Side-chain substitutions in a nanobody against mosquito Cu-Zn superoxide dismutase

The starting design was a 124-residue nanobody, modelled with its CDR3 loop lying along a strand of Cu-Zn superoxide dismutase from mosquitoes (Culicidae). All structures and binding effects described here were computed, and none was measured in a laboratory.

The target sequence: MFCYFQLEGGSVVITGYVEGLSPGKHGLHIHEFGDFSRGCLSTGPHYNPYGNDHGGPDDENRHIGDLGNIVAHITGLAKIQLVDRKITLVGEHSILGRTLCVTEYEDDLGKGGHDYSKTTGNSGNRLACAIIGVAREEYFPERGHLTTND

The starting nanobody: QWQLVESGGGLVQAGGSLRLSCTASGRPLSEALTGWYRQTAGNEREWVAHILNEDLTLYADSVKGRFTISRDNAKNTVYLQMNSLKPEDTAVYYCAAQPISNSMSILPEAFKSWGQGTPVTVSS

Co-folded model of the target and the binder:
Amino acid sequence: MFCYFQLEGGSVVITGYVEGLSPGKHGLHIHEFGDFSRGCLSTGPHYNPYGNDHGGPDDENRHIGDLGNIVAHITGLAKIQLVDRKITLVGEHSILGRTLCVTEYEDDLGKGGHDYSKTTGNSGNRLACAIIGVAREEYFPERGHLTTND
Amino acid sequence: QWQLVESGGGLVQAGGSLRLSCTASGRPLSEALTGWYRQTAGNEREWVAHILNEDLTLYADSVKGRFTISRDNAKNTVYLQMNSLKPEDTAVYYCAAQPISNSMSILPEAFKSWGQGTPVTVSS
Repeated sequence: MFCYFQLEGGSVVITGYVEGLSPGKHGLHIHEFGDFSRGCLSTGPHYNPYGNDHGGPDDENRHIGDLGNIVAHITGLAKIQLVDRKITLVGEHSILGRTLCVTEYEDDLGKGGHDYSKTTGNSGNRLACAIIGVAREEYFPERGHLTTND
Repeated sequence: QWQLVESGGGLVQAGGSLRLSCTASGRPLSEALTGWYRQTAGNEREWVAHILNEDLTLYADSVKGRFTISRDNAKNTVYLQMNSLKPEDTAVYYCAAQPISNSMSILPEAFKSWGQGTPVTVSS
């Protein structure tokens, strides 16, 4: 899993990919802690500094970390290229040092009517996790760039 | 829904400039994330640039510093100013639009409104 994060005009652009996924939709979330002491299990809940319910990325009532779904091709490759207006790379609610996770199943975007719809989106286990770290400036010349480390 | 029409393509020498236009009807482009994509034969559509507003313009690395995206709300038109053109910029250029939301995929699959395309040829 590799993702690049760029701050542009108050929004964050995410570009990257995940390999080795079953074909179809998988949840994409930012979790609160960059703690891998128990693998993906120690990363905590979805990053949710405002105490909202889980939602779709287009919902006003969502976790800050609720980035919706990515789509894996038959080869197991999922491309990521999105603009998000709720996450940030600077200030109190920066995603720096937190964890990007990809889930086993599709995120129901809070609308599935399941017990877990309003917390995790009923998306199953965390399949891949990476800490969001500072990218080297010489490879990413604009300020406010973050990347995942595998 | 946006109905989108591109114009301004053509033949140009390397180092030259072109300005592409994307004029919309049906809805204002002020309500859209609008982007330019390009495609060569046998390849997928490649992201070029996007505009949400004056504060959020995004460019592919291959065009940064050479291309500028802008919007004229009065004309309901998005422009792509292409300077310092190279032969590898040769492609059919497409305009695309989607509704503004808090999280927007800029992969081609996220767009339901597309123009017909305008061909650009950059000769060496």

I number residues sequentially along each chain, without an antibody scheme. In CDR3, N102, M104 and I106 formed backbone-to-backbone hydrogen bonds with target R85, V83 and Q81, much as neighboring strands of a sheet do. Binder S101, N102 and S103 also hydrogen-bonded to the target's acidic D58, E60 and D84. Off to the side, L58 in CDR2 rested against target E8 and V13, and framework E44 made a salt bridge with target K79. Each step was compared with the baseline, meaning the best design up to that point.

The first step, S103V in CDR3, came out far behind in the prediction. The serine had sat against target P57 and D84 and hydrogen-bonded to the latter. Valine has no hydroxyl and branches close to the backbone, so it may have suited this partly polar spot badly. The variant could not be placed reliably on the target, which left that explanation untested.

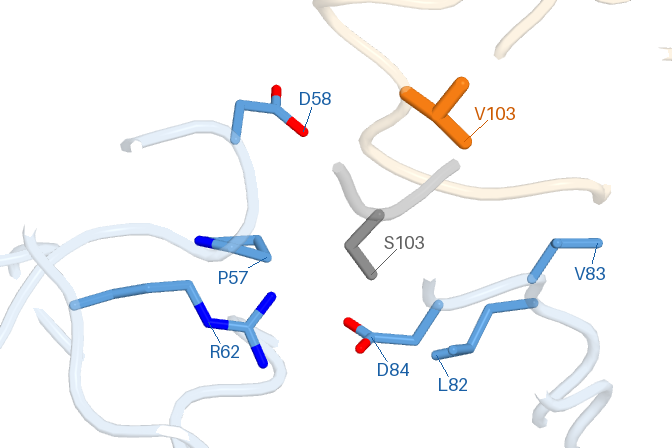
S103V laid onto the earlier pose near target P57 and D84, with the old side chain gray, the new one orange and target residues blue. Here and below, any dashes link polar atoms that lie close in one sampled model; some don't hold up in repeat predictions, and the text doesn't count them.

I106L, farther along CDR3, came out far ahead in the prediction and became the baseline. Leucine kept the backbone pairing and packing with target Q81 and also reached V83. Moving the branch one carbon outward probably fitted this strand better. The gain came even though binder S103 stopped packing against target D84 and binder S105 lost its hydrogen bond to the Q81 backbone.

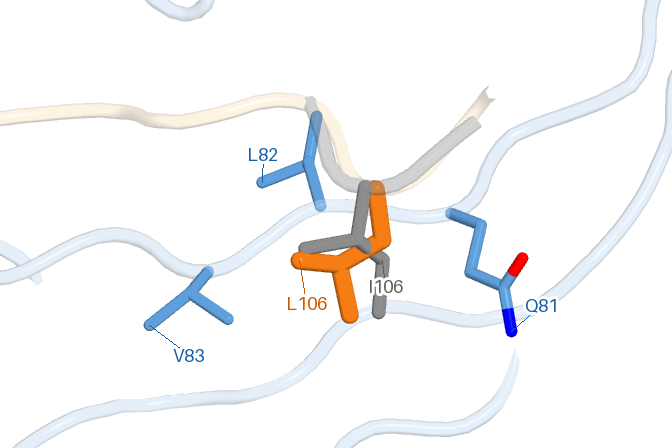
I106L beside target Q81, L82 and V83.

The combination D55T/L58M/N102H/S103V was computed to be strongly unfavorable, and it gave no dependable pose. In CDR2, D55 had only grazed target G9, while L58 lay against E8 and V13. In CDR3, N102 and S103 had supplied hydrogen bonds to target D58, E60, D84 and R85. S103V had done similar harm alone and may have been enough, so I could not judge the other three.

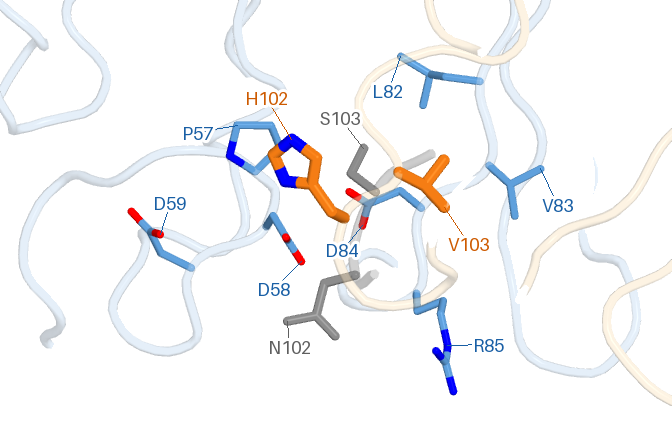
N102H and S103V laid onto the earlier pose near target P57, D58, D84 and R85.

L56G, in CDR2, came out about level in the prediction and was not kept. Leucine had only brushed target E8, S11 and V83, and glycine just brushed E8 and G9. Apparently the leucine side chain had been contributing little.

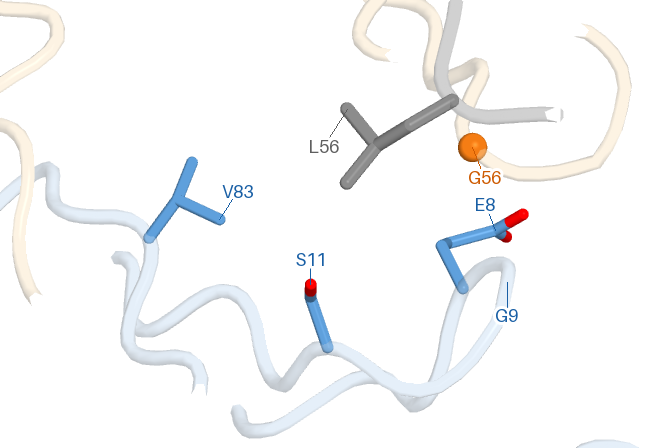
L56G beside target E8, G9, S11 and V83.

At the same position, L56F was computed to be favorable, and it joined L106 in the baseline. Phenylalanine settled against target E8, S11, V13 and V83. Its broad, nonpolar ring seemed to cover a surface, including two valines, that leucine had hardly reached.

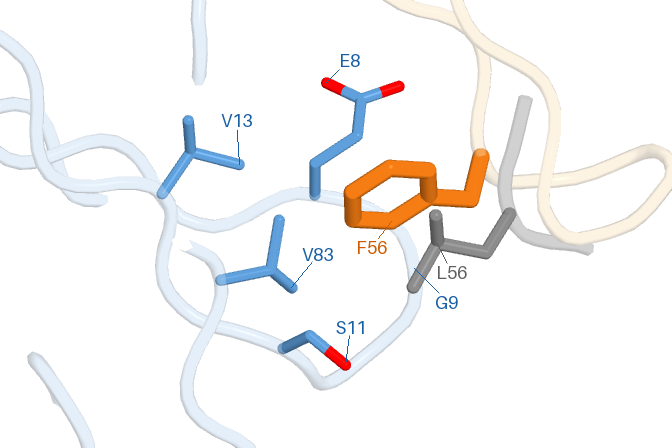
L56F beside target E8, S11, V13 and V83.

Back in CDR3, S101R/M104V/S105R/P108R came out far behind in the prediction, with no trustworthy placement on the target. Binder S101 had hydrogen-bonded to target D58, and M104 had lain against V83 and R85. S105 had made only glancing contact, and P108 none that lasted. Shortening the methionine, losing proline's rigidity or crowding three positive charges into one loop could each have hurt, and this step could not separate them.

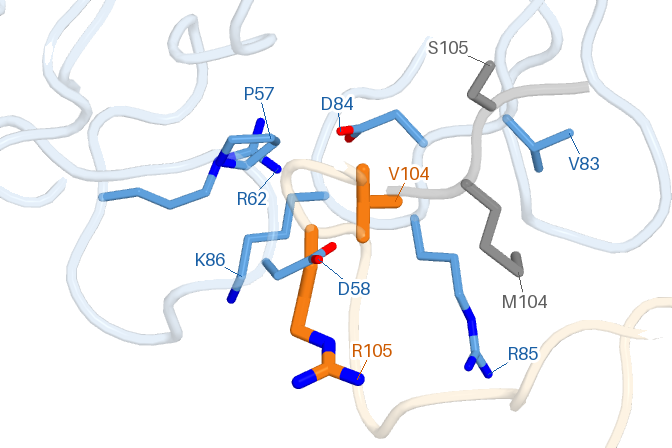
M104V and S105R laid onto the earlier pose near target V83, D84 and R85.

F56K was computed to be strongly unfavorable. Lysine gave up the ring's packing and instead lay against target G9, hydrogen-bonding to its backbone. It also brought a positive charge close to target R85. Uncovered valines and charge repulsion probably outweighed the new bond.

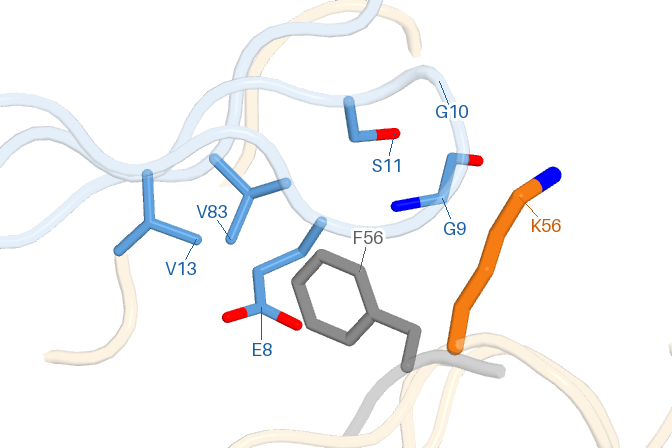
F56K beside target E8, G9, V13 and V83.

F56Y came out far behind in the prediction too, so phenylalanine stayed. Tyrosine still covered target E8, V13 and V83, though no longer S11. Elsewhere, binder E44 gained a salt bridge with target K79, and binder L106 gained contact with target L82. The added hydroxyl may have been hard to accommodate, but these contacts did not explain so large a loss.

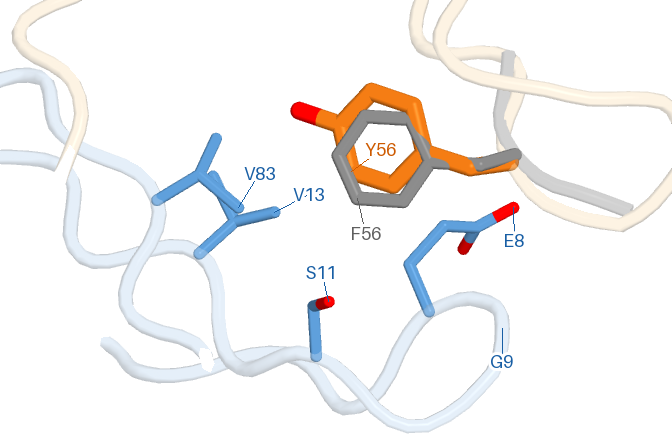
F56Y beside target E8, S11, V13 and V83.

With L107N in CDR3, the prediction was essentially unchanged, and the baseline kept its leucine. Asparagine replaced packing against target Q81 with a hydrogen bond, and binder W47 gained another to the same residue. Glutamine offers both a carbon stem and a polar amide, which may be why either kind of partner served.

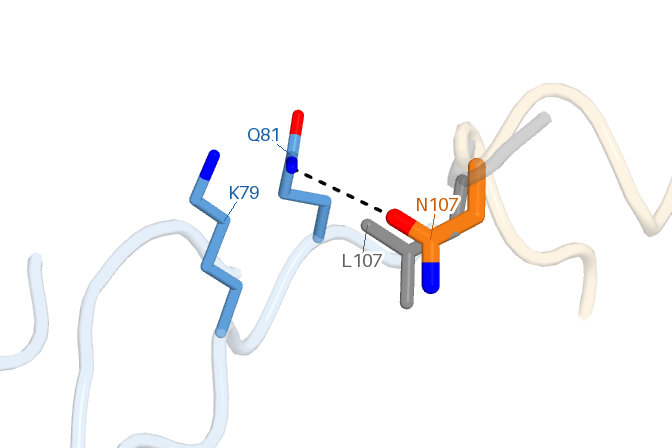
L107N beside target K79 and Q81.

Next, T57Y/S101N/N102H/S103R came out ahead in the prediction, and all four substitutions were carried forward. In CDR2, Y57 hydrogen-bonded through its backbone to target E8, which threonine had scarcely touched. In CDR3, N101 leaned on target D58 without the serine's hydrogen bond. H102 kept the bonds to target E60 and R85 and the contact with K86, and now packed against D58 instead of bonding to its backbone.

Binder R103 gave up the serine's bond to target D84 but stretched to L67 and L82, hydrogen-bonding to the backbones of L67 and N69. Arginine suits such a site because its long stem can pack while its tip donates hydrogen bonds to carbonyls. The salt bridge from binder E44 to target K79 also appeared. Still, the credit belonged to the four together.

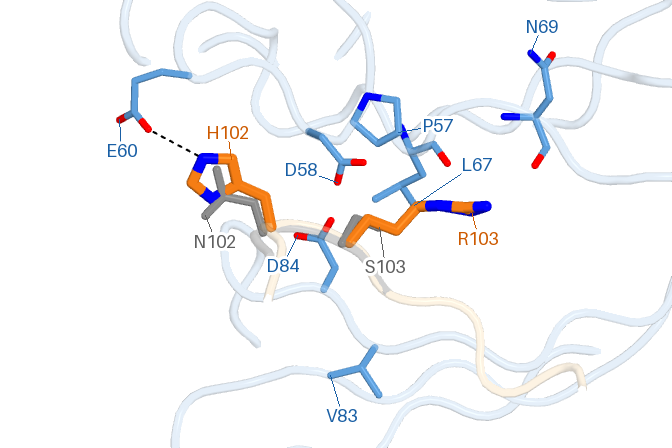
N102H and S103R among target P57, D58, E60, L67, N69 and D84.

D55N in CDR2 was computed to be roughly neutral, and aspartate stayed. Both residues made the same backbone-to-backbone hydrogen bond with target G9, so the side chain's charge seemed to matter little.

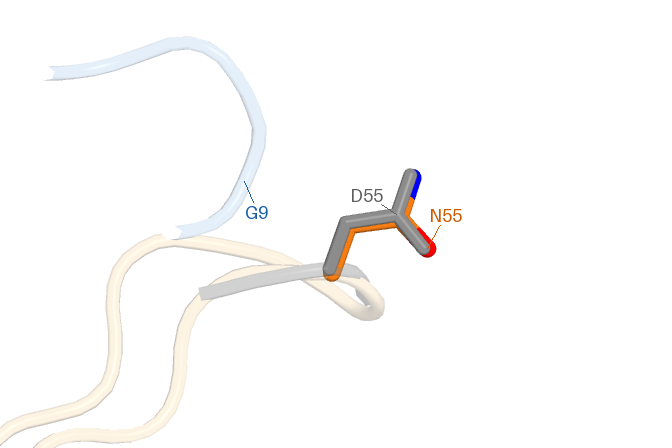
D55N beside target G9.

The prediction put R103Y behind the baseline. Tyrosine still lay against target P57 and L82, but it lost the packing with L67 and the hydrogen bonds to D58, L67 and N69. Binder M104 also lost its packing against target R85. This suggested that bulk alone could not replace arginine's reach and hydrogen bonding.

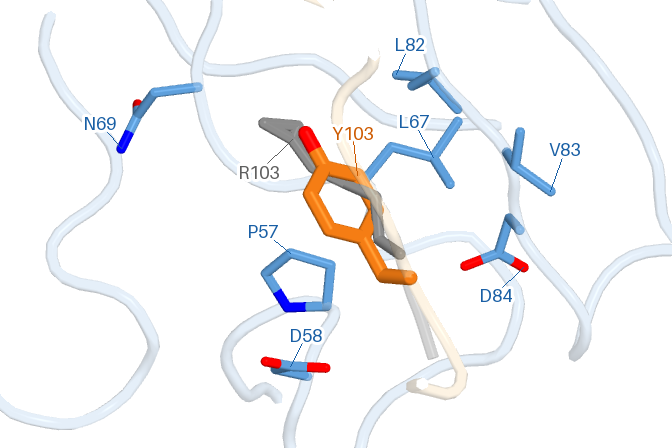
R103Y among target P57, D58, L67, N69 and L82.

Y57T/N101S/H102R/M104I was computed to be highly unfavorable. Binder T57 lost the backbone bond to target E8, and S101 only skimmed D58 and R85. I104 kept its backbone pairing with target V83 but lacked methionine's packing against V83 and R85. Binder D55 and L107 also lost their contacts with target G9 and K79, respectively. R102 did form a salt bridge with target E60, and binder L58 picked up E8, but these gains apparently fell short of the scattered losses. No single substitution could be blamed.

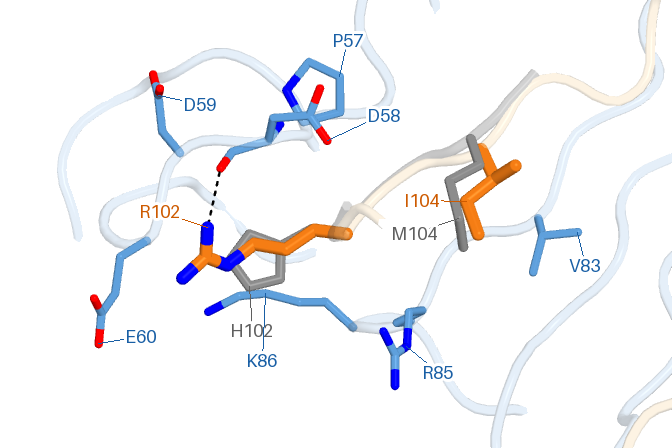
H102R and M104I near target D58, E60, V83 and R85.

F56K, now made on the baseline carrying Y57 and R103, again came out far behind in the prediction. Lysine packed only against target G9, and the nanobody shifted. Binder D55 and Y57 lost their backbone bonds to target G9 and E8, although L58, R103 and L106 gained some packing. The ring may therefore have helped hold its CDR2 neighbors in place.

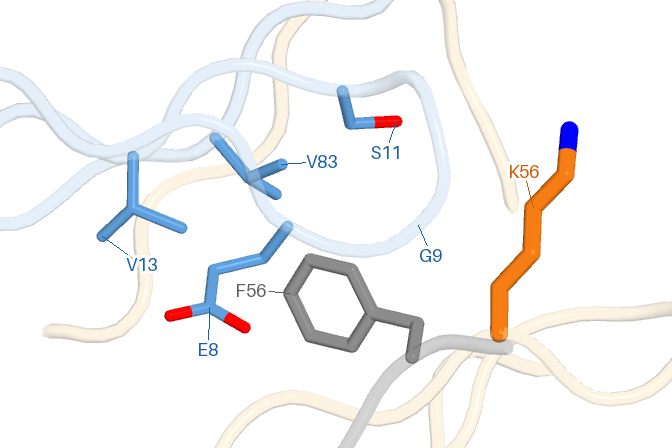
F56K near target E8, G9, S11, V13 and V83.

H102R on its own was computed to be unfavorable, so histidine stayed. Arginine kept the backbone pairing with target R85, spread over D58, D59 and E60, and bonded to the D58 backbone. However, it lost histidine's hydrogen bond to E60, and where histidine had packed against target K86, it brought a like charge close. That repulsion may have spoiled an otherwise acidic neighborhood.

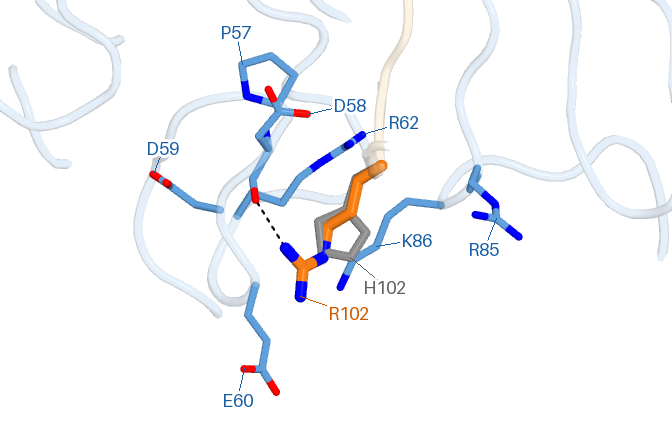
H102R among target D58, D59, E60, R85 and K86.

The best design of the series carried L56F/T57Y/S101N/N102H/S103R/I106L. It came out far ahead of the start in the prediction, and its interface was modelled with confidence.

Its sequence: QWQLVESGGGLVQAGGSLRLSCTASGRPLSEALTGWYRQTAGNEREWVAHILNEDFYLYADSVKGRFTISRDNAKNTVYLQMNSLKPEDTAVYYCAAQPINHRMSLLPEAFKSWGQGTPVTVSS

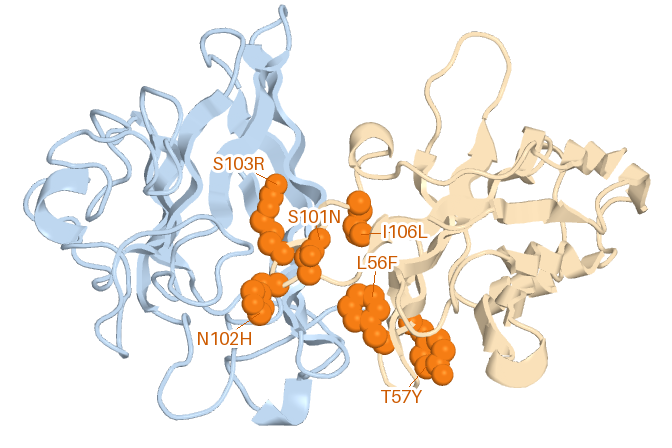
The whole final complex, with the target pale blue, the binder pale orange and the side chains that differ from the start as orange spheres.

So what did this target want from a binder? The predictions favored a CDR3 whose backbone paired with target R85, V83 and Q81 through positions 102, 104 and 106. They strongly preferred leucine to isoleucine at 106, and preferred phenylalanine at 56 in CDR2, with both side chains reaching target V83. At 103 they favored a long hydrogen-bond donor, arginine, over tyrosine, and at 102 they favored histidine over arginine beside target E60 and K86. Methionine at 104 supplied packing, although it was never tested alone, and positions 55 and 107 tolerated asparagine.

They argued against valine at 103 and against lysine or tyrosine at 56. Positive charge fared well where it could reach the target's backbone at L67 and N69, and poorly where it came close to target R85 or K86.